Antibody side chains against a RidA family protein

The target was a protein of the RidA family, and the binder was an antibody Fv. The site on the target was mostly helical and rich in acidic residues, with two arginines and several nonpolar side chains among them.

Target sequence: MSTRYRDGRGWEQQAGYSRAARRGHRIAVSGTTASGPDGRALHPGDVYGQARVALERSLEALNALGGAPEDVLRTRLYLAPGADWEAASRAHADMLGEVAPANTTLHVAGLIGEGYLVEVELEAELSPD

Starting design: VH: QVQLVQSGAEVKKPGASVKVSCKASGYDFDYFFIHWVRQAPGQGLEWMGYINIKFNYGSYHQNFKDRVTMTRDTSISTAYMELSRLRSDDTAVYYCARKLEPGSFNRAFGIWGQGTTVTVSS VL: DIVMSQSPSSLSASVGDRVTITCKSSQSLFAGLVNKDDLAWYQQKPGKSPKLLIYWASTRASGVPDRFSGSGSGTDFTLTISSLQPEDFATYYCQQTYNGRTFGQGTKLEIK

A model of the two together, with the target as the first chain:
Amino acid sequence: MSTRYRDGRGWEQQAGYSRAARRGHRIAVSGTTASGPDGRALHPGDVYGQARVALERSLEALNALGGAPEDVLRTRLYLAPGADWEAASRAHADMLGEVAPANTTLHVAGLIGEGYLVEVELEAELSPD
Amino acid sequence: QVQLVQSGAEVKKPGASVKVSCKASGYDFDYFFIHWVRQAPGQGLEWMGYINIKFNYGSYHQNFKDRVTMTRDTSISTAYMELSRLRSDDTAVYYCARKLEPGSFNRAFGIWGQGTTVTVSS
Amino acid sequence: DIVMSQSPSSLSASVGDRVTITCKSSQSLFAGLVNKDDLAWYQQKPGKSPKLLIYWASTRASGVPDRFSGSGSGTDFTLTISSLQPEDFATYYCQQTYNGRTFGQGTKLEIK
Repeated sequence: MSTRYRDGRGWEQQAGYSRAARRGHRIAVSGTTASGPDGRALHPGDVYGQARVALERSLEALNALGGAPEDVLRTRLYLAPGADWEAASRAHADMLGEVAPANTTLHVAGLIGEGYLVEVELEAELSPD
Repeated sequence: QVQLVQSGAEVKKPGASVKVSCKASGYDFDYFFIHWVRQAPGQGLEWMGYINIKFNYGSYHQNFKDRVTMTRDTSISTAYMELSRLRSDDTAVYYCARKLEPGSFNRAFGIWGQGTTVTVSS
Repeated sequence: DIVMSQSPSSLSASVGDRVTITCKSSQSLFAGLVNKDDLAWYQQKPGKSPKLLIYWASTRASGVPDRFSGSGSGTDFTLTISSLQPEDFATYYCQQTYNGRTFGQGTKLEIK
């Protein structure tokens, strides 16, 4: 079973990271954005839309390594300066509100790349058998 | 219009299983969870859990987790709830439900199926 | 689970009466992010599925008559029907939506 997952987005090979990595029952998912095929953000200007894409991609990566949304323990939402944190939080509530993971949401000095408003990372722990 | 339409009434013997279907229409099926709620005759409402439609992953209330399985088939926009090792006290009306709106912190159930009566008797 | 307790369990009233149903939770339902309480009220008629009346303790769902109102905060909540109509005789449930879902045991409202 693979302990690394790459989805081909971003600079995974060049910068030496994976979308997600697993060790035992623990899965960590890299900072994930709503990146488009041209390197620009999908849903430009739309914090909710970007957060939803980033969360969906993060959960897909978790699933590829055998995790499920119910296993998510921790989320972090990194927001571009001035980005609507309430909109990002609504996307998080839609997708993970029933799971209710530990969350940190904050504005950062900037996100890398043009037009990105939200970057998401998450950690999960699978239940013991 | 948004609708949840459930399968018909079932009569089962103790020890059997039942699988109730809930067909969704009028919205993007992947965008919402489907919750399941039951109501025994003359009793109140009991939340059983939900299915994450996009990821096909069920999360169950502790009272049901060893006997319930929730699944879906996105090609026909249908969610399923299967309850195994039925007992007479599983006799109830079973409802599927969905939250009112996407992108809202409101988690109340604004859309309900019509209910499926399951009777467990020897 | 957050425990929800309704009072009374049944109630008789006449058309035109003002009716009050209370609901208490075992812990606060206040959600500071939205500045609202995660409390809903449902109406259920015999043989029918529940119908959402009120969410966030006091927000009426679309199409619900203005004679229905919700109030309260924290752990104590009230549903009021200001002037009962014949179609209002039903069972009413509160529900917390703060963590998981828990329903009150119901209040049956009957015609006197």

All structures and outcomes here came from computer prediction, and none was measured in a laboratory. Residues are numbered sequentially along each chain, not by an antibody convention.

In the starting model, heavy CDR-H2 lay against target L59, E60 and the stretch from A68 to E70. Heavy CDR-H3 covered target S89, R90, A93 and D94, with heavy K99 forming a salt bridge to D94. Heavy R107 and light R101 both paired with target E98, while heavy Y31 rested on target R52 and light L33 on target W85. Each design was made from, and compared with, the template, meaning the best design up to that point. The starting design was the first template.

Design 1. For the heavy S59->P variant, predicted affinity for the target fell relative to the template. The serine, in CDR-H2, had touched target E70 and hydrogen bonded to it. The variant could not be placed on the target with confidence, so its contacts were unknown. Proline has no hydroxyl, but it also restricts the backbone and lacks an amide hydrogen, which may have disturbed this part of CDR-H2.

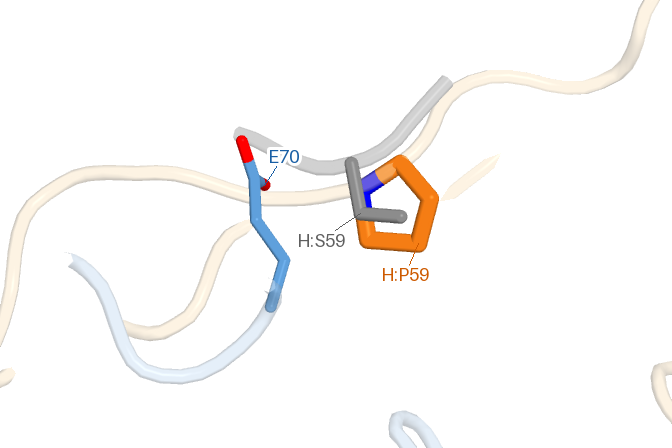
Heavy S59->P beside target E70, with the old side chain in gray, the new one in orange and the target in blue. Each close-up shows one of several predicted models, with close polar atoms joined by dashes; the description keeps to bonds found in a majority of the models.

Design 2. All told, the heavy G103->E variant was predicted to bind more weakly. The backbone of this CDR-H3 glycine had hydrogen bonded to target R90 and D94, and with glutamate no reliable binding arrangement emerged. Glycine lets a backbone approach a surface closely, so an added side chain probably got in the way.

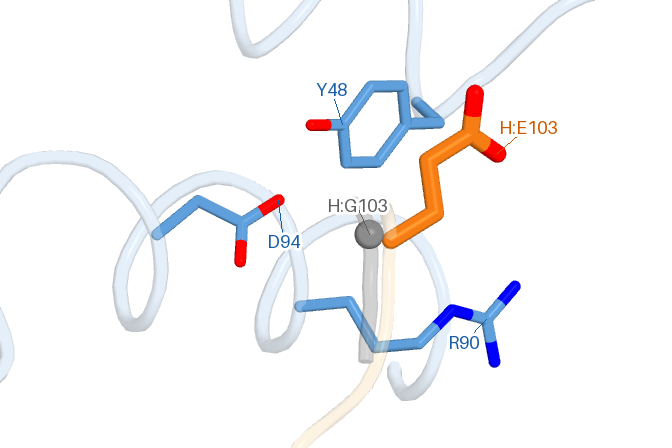
Heavy G103->E with target Y48, R90 and D94.

Design 3. With heavy F105->W in place, the binder was predicted to underperform the template. The phenylalanine, in CDR-H3, had lain along a target helix at S89, R90 and A93. The variant's position was uncertain, but the larger indole ring may have fitted that surface poorly.

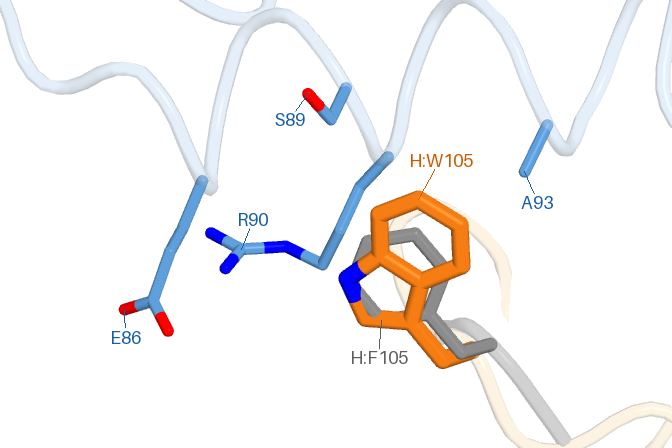
Heavy F105->W with target E86, S89, R90 and A93.

Design 4. For heavy F105->S, computed affinity dropped below that of the template. Serine offered little to replace the ring's contact with target S89, R90 and A93, and again the complex could not be modelled reliably. Since both a larger and a smaller residue lost ground, this spot seemed to suit a nonpolar group of about phenylalanine's size.

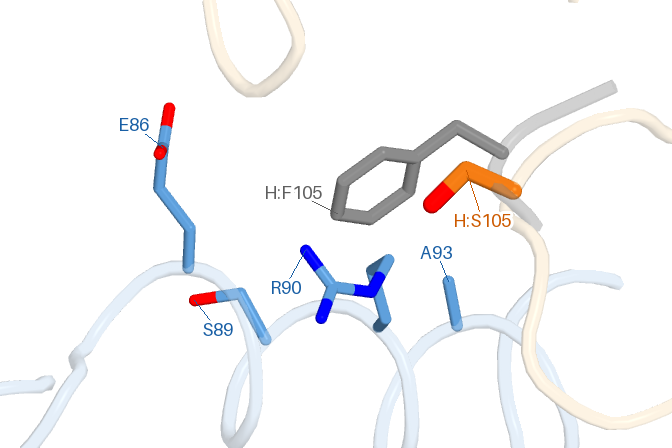
Heavy F105->S with target E86, S89, R90 and A93.

Design 5. Overall, the heavy Y50->H variant was expected to bind more weakly. This CDR-H2 tyrosine had spanned two target glutamates, hydrogen bonding to E70 and resting against E98. The variant gave no trustworthy placement, though histidine was plausibly too short to serve both.

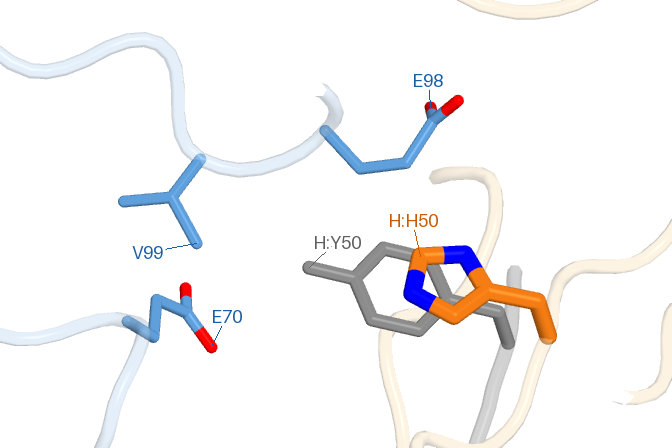
Heavy Y50->H with target E70, E98 and V99.

Design 6. Carrying heavy F55->W, the binder fell short of the template in the prediction. The CDR-H2 phenylalanine had nestled against target L59, E60 and P69, where the leucine and proline offered a nonpolar seat for its ring. Tryptophan may have been too bulky for that seat, although the modelled complex was too uncertain to show it.

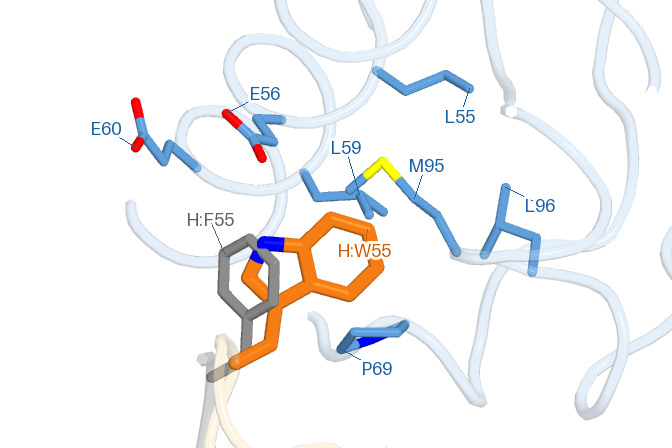
Heavy F55->W, laid onto the earlier design's pose, with target residues including L59, E60 and P69.

Design 7. For heavy K54->R, predicted affinity declined relative to the template. The lysine, in CDR-H2, had only grazed target E60, and the arginine variant had no dependable position on the target. Both residues are positively charged, and the contacts did not explain the loss. The starting design remained the template.

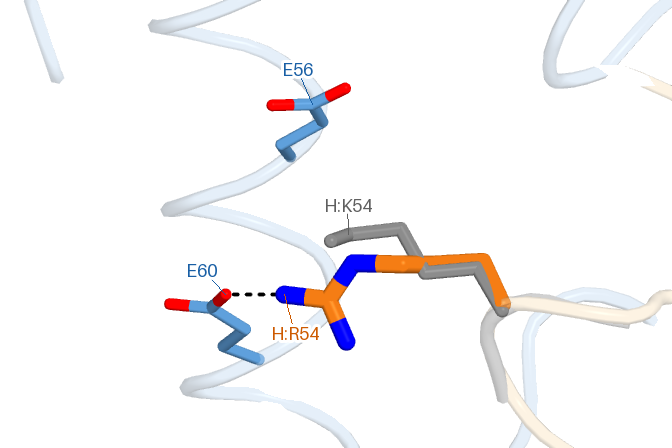
Heavy K54->R with target E56 and E60.

Design 8. All told, the heavy Y57->H variant was predicted to bind more strongly. The CDR-H2 tyrosine had lain against target A68, P69 and E70. Histidine gave up P69, kept the other two contacts and added a hydrogen bond to E70. An imidazole NH is a good partner for a carboxylate, and that bond probably outweighed the lost packing. This design became the template.

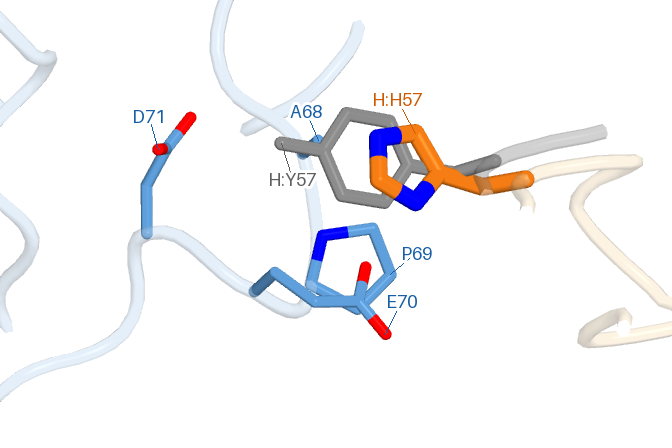
Heavy Y57->H with target A68, P69, E70 and D71.

Design 9. With heavy P102->N in place, the binder was predicted to outbind the template by a wide margin. The proline, in CDR-H3, had scarcely reached target D94, whereas asparagine settled against it. A small polar amide may have suited the acidic neighbor better, and removing proline's constraint may have helped the adjacent heavy G103 sit well. The mutation was carried forward alongside heavy H57 in the new template.

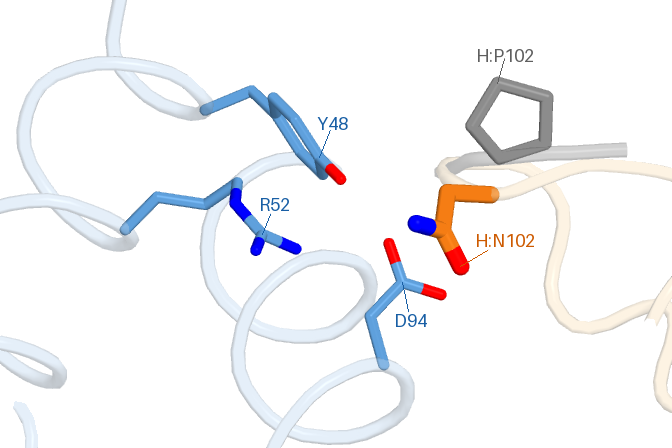
Heavy P102->N with target Y48, R52 and D94.

Design 10. For heavy Y31->G, modelled affinity fell relative to the template. In that template, the CDR-H1 tyrosine hydrogen bonded to target Y48 as well as leaning on target R52. Glycine kept only a faint contact with R52, and heavy F33 also lost its contact with target M95. The ring and its hydroxyl had apparently helped to steady this side of the interface.

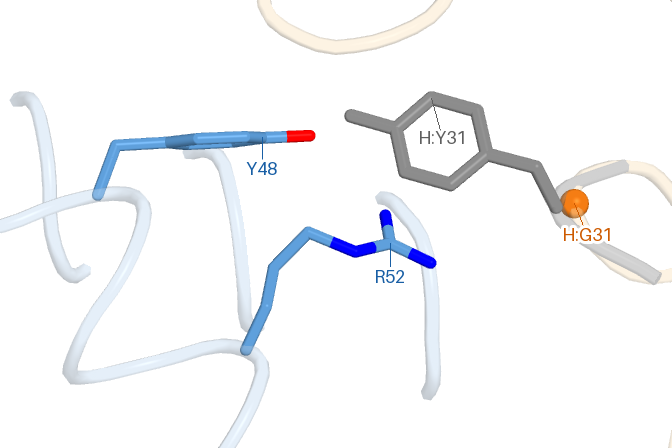
Heavy Y31->G with target Y48 and R52.

Design 11. On balance, the heavy Y50->K variant was predicted to bind far more weakly. Lysine stayed against target E98 and formed a salt bridge with it, but the hydrogen bond to target E70 disappeared. Elsewhere, heavy Y31 gained a backbone hydrogen bond to target R52 and heavy R107 gained packing against E98, while heavy F33 came away from target M95 and E98. Because E98 already had two arginine partners, another positive charge probably could not repay the loss of the E70 bond and the aromatic packing.

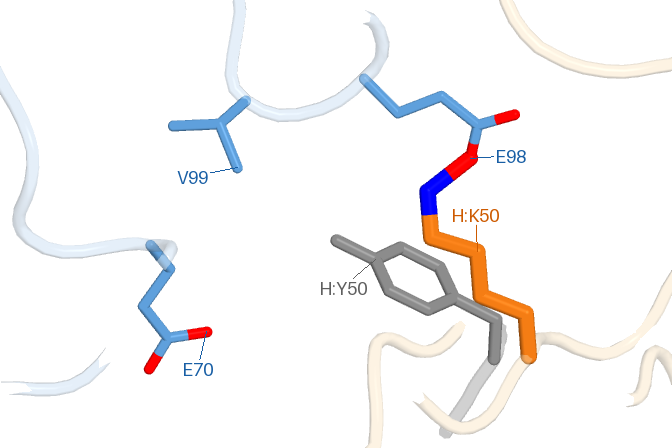
Heavy Y50->K with target E70, E98 and V99.

Design 12. With heavy N102->W, the binder was expected to trail far behind the template. Asparagine had rested on target D94 alone, while tryptophan reached target Y48 and R52 as well. The wider contact did not account for the result. One possibility was that the bulky ring strained the close fit of CDR-H3.

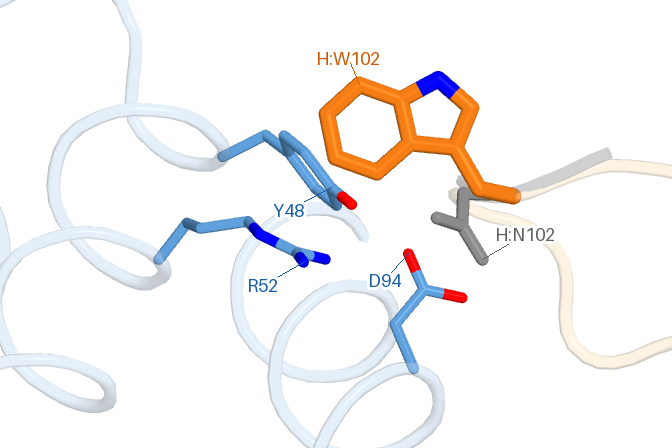
Heavy N102->W with target Y48, R52 and D94.

Design 13. For heavy S104->T, predicted affinity stayed about level with the template. Both residues merely brushed target R90 from CDR-H3, so threonine's extra methyl group seemingly had little to gain or disturb. The template kept its serine.

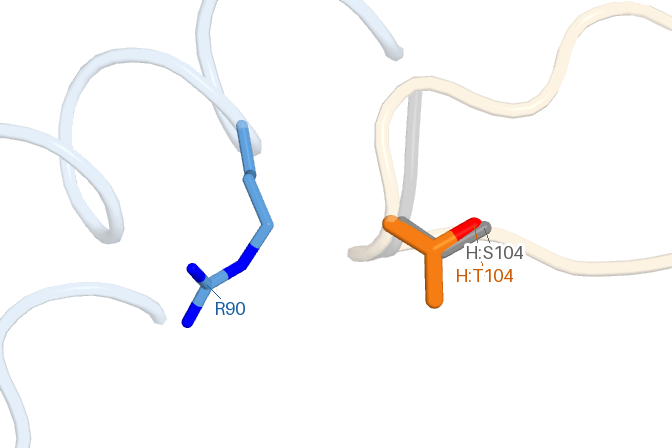
Heavy S104->T with target R90.

Design 14. Overall, the heavy G103->I variant was computed to bind much more weakly. Where glycine had made backbone hydrogen bonds to target R90 and D94, isoleucine left the bound arrangement in doubt. Both a charged and a nonpolar replacement had now done harm, suggesting that the position needed glycine's small size or its backbone freedom.

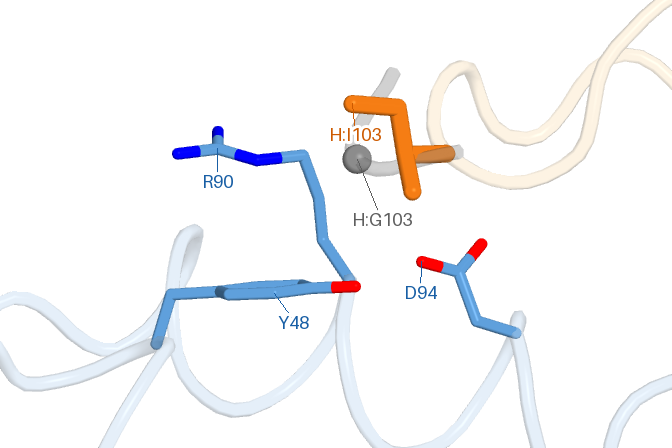
Heavy G103->I with target Y48, R90 and D94.

Design 15. With light R101->Q in place, the binder was predicted to underperform the template. The salt bridge from this CDR-L3 arginine to target E98 became a hydrogen bond from glutamine, and heavy F33 lost touch with target M95. A neutral amide could reach the carboxylate, but apparently did not make up for the missing charge.

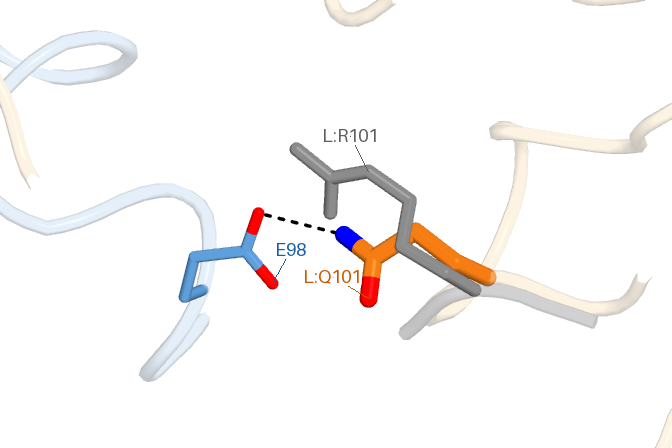
Light R101->Q with target E98.

Design 16. For light R101->N, expected affinity was lower than the template's. Asparagine, shorter than glutamine, made only marginal contact with target E98 in place of the salt bridge. Taken together, the two amide variants pointed to the positive charge as arginine's likely contribution.

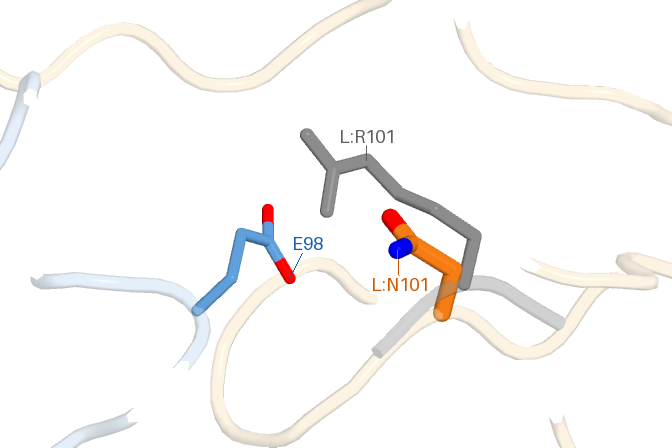
Light R101->N with target E98.

Design 17. All told, the heavy S59->D variant was predicted to bind about as well as the template. Here the serine lay against target E70 without the hydrogen bond seen in the starting design, and aspartate hardly met E70 at all. The contact thus seemed to matter little in this template, consistent with a backbone explanation for the earlier proline result. Serine was retained.

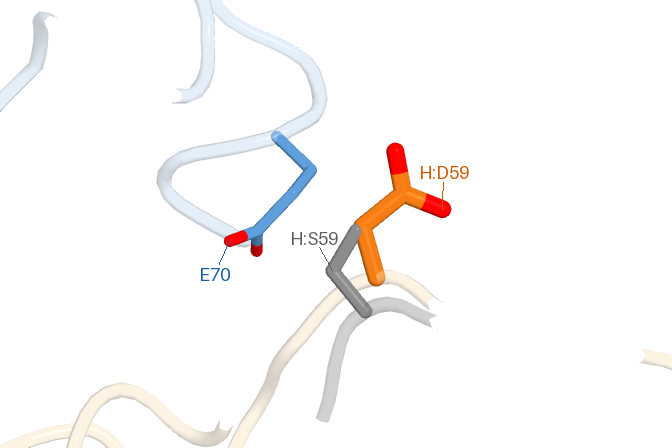
Heavy S59->D with target E70.

The best design overall was design 9, which carried heavy Y57->H and heavy P102->N. It was predicted to bind far better than the starting design, and its interface was modelled with confidence.

Final design: VH: QVQLVQSGAEVKKPGASVKVSCKASGYDFDYFFIHWVRQAPGQGLEWMGYINIKFNHGSYHQNFKDRVTMTRDTSISTAYMELSRLRSDDTAVYYCARKLENGSFNRAFGIWGQGTTVTVSS VL: DIVMSQSPSSLSASVGDRVTITCKSSQSLFAGLVNKDDLAWYQQKPGKSPKLLIYWASTRASGVPDRFSGSGSGTDFTLTISSLQPEDFATYYCQQTYNGRTFGQGTKLEIK

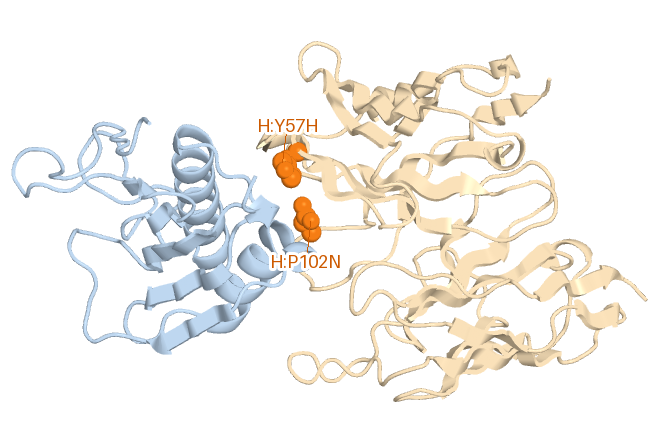
The whole final complex, with the target in pale blue, the binder in pale orange and the side chains from heavy Y57->H and P102->N as orange spheres.

The predictions favored a binder organized around three acidic target residues. At target E70, they favored hydrogen bonds from rings of suitable reach, heavy Y50 and H57. At target D94, they favored a compact polar residue at heavy 102 and glycine at heavy 103, alongside the salt bridge from heavy K99. At target E98, they favored a long, positive side chain at light 101, alongside heavy R107. Heavy K99 and R107 were never varied, so their importance was inferred from contacts alone.

Around these polar contacts, the predictions favored phenylalanine at heavy 55 and 105 for packing against the target helices, tyrosine at heavy 31 for target Y48 and R52, and lysine at heavy 54, which formed a salt bridge with target E60 in the final model. Heavy 104 tolerated threonine and heavy 59 tolerated aspartate. The changes to avoid, as modelled, were a side chain at heavy 103, tryptophan at heavy 55, 102 or 105, proline at heavy 59 or 102, loss of the ring at heavy 31 or 105, and loss of the charge at light 101. Even on this acidic surface, trading heavy Y50 for an extra positive charge was predicted to cost far more than it gained.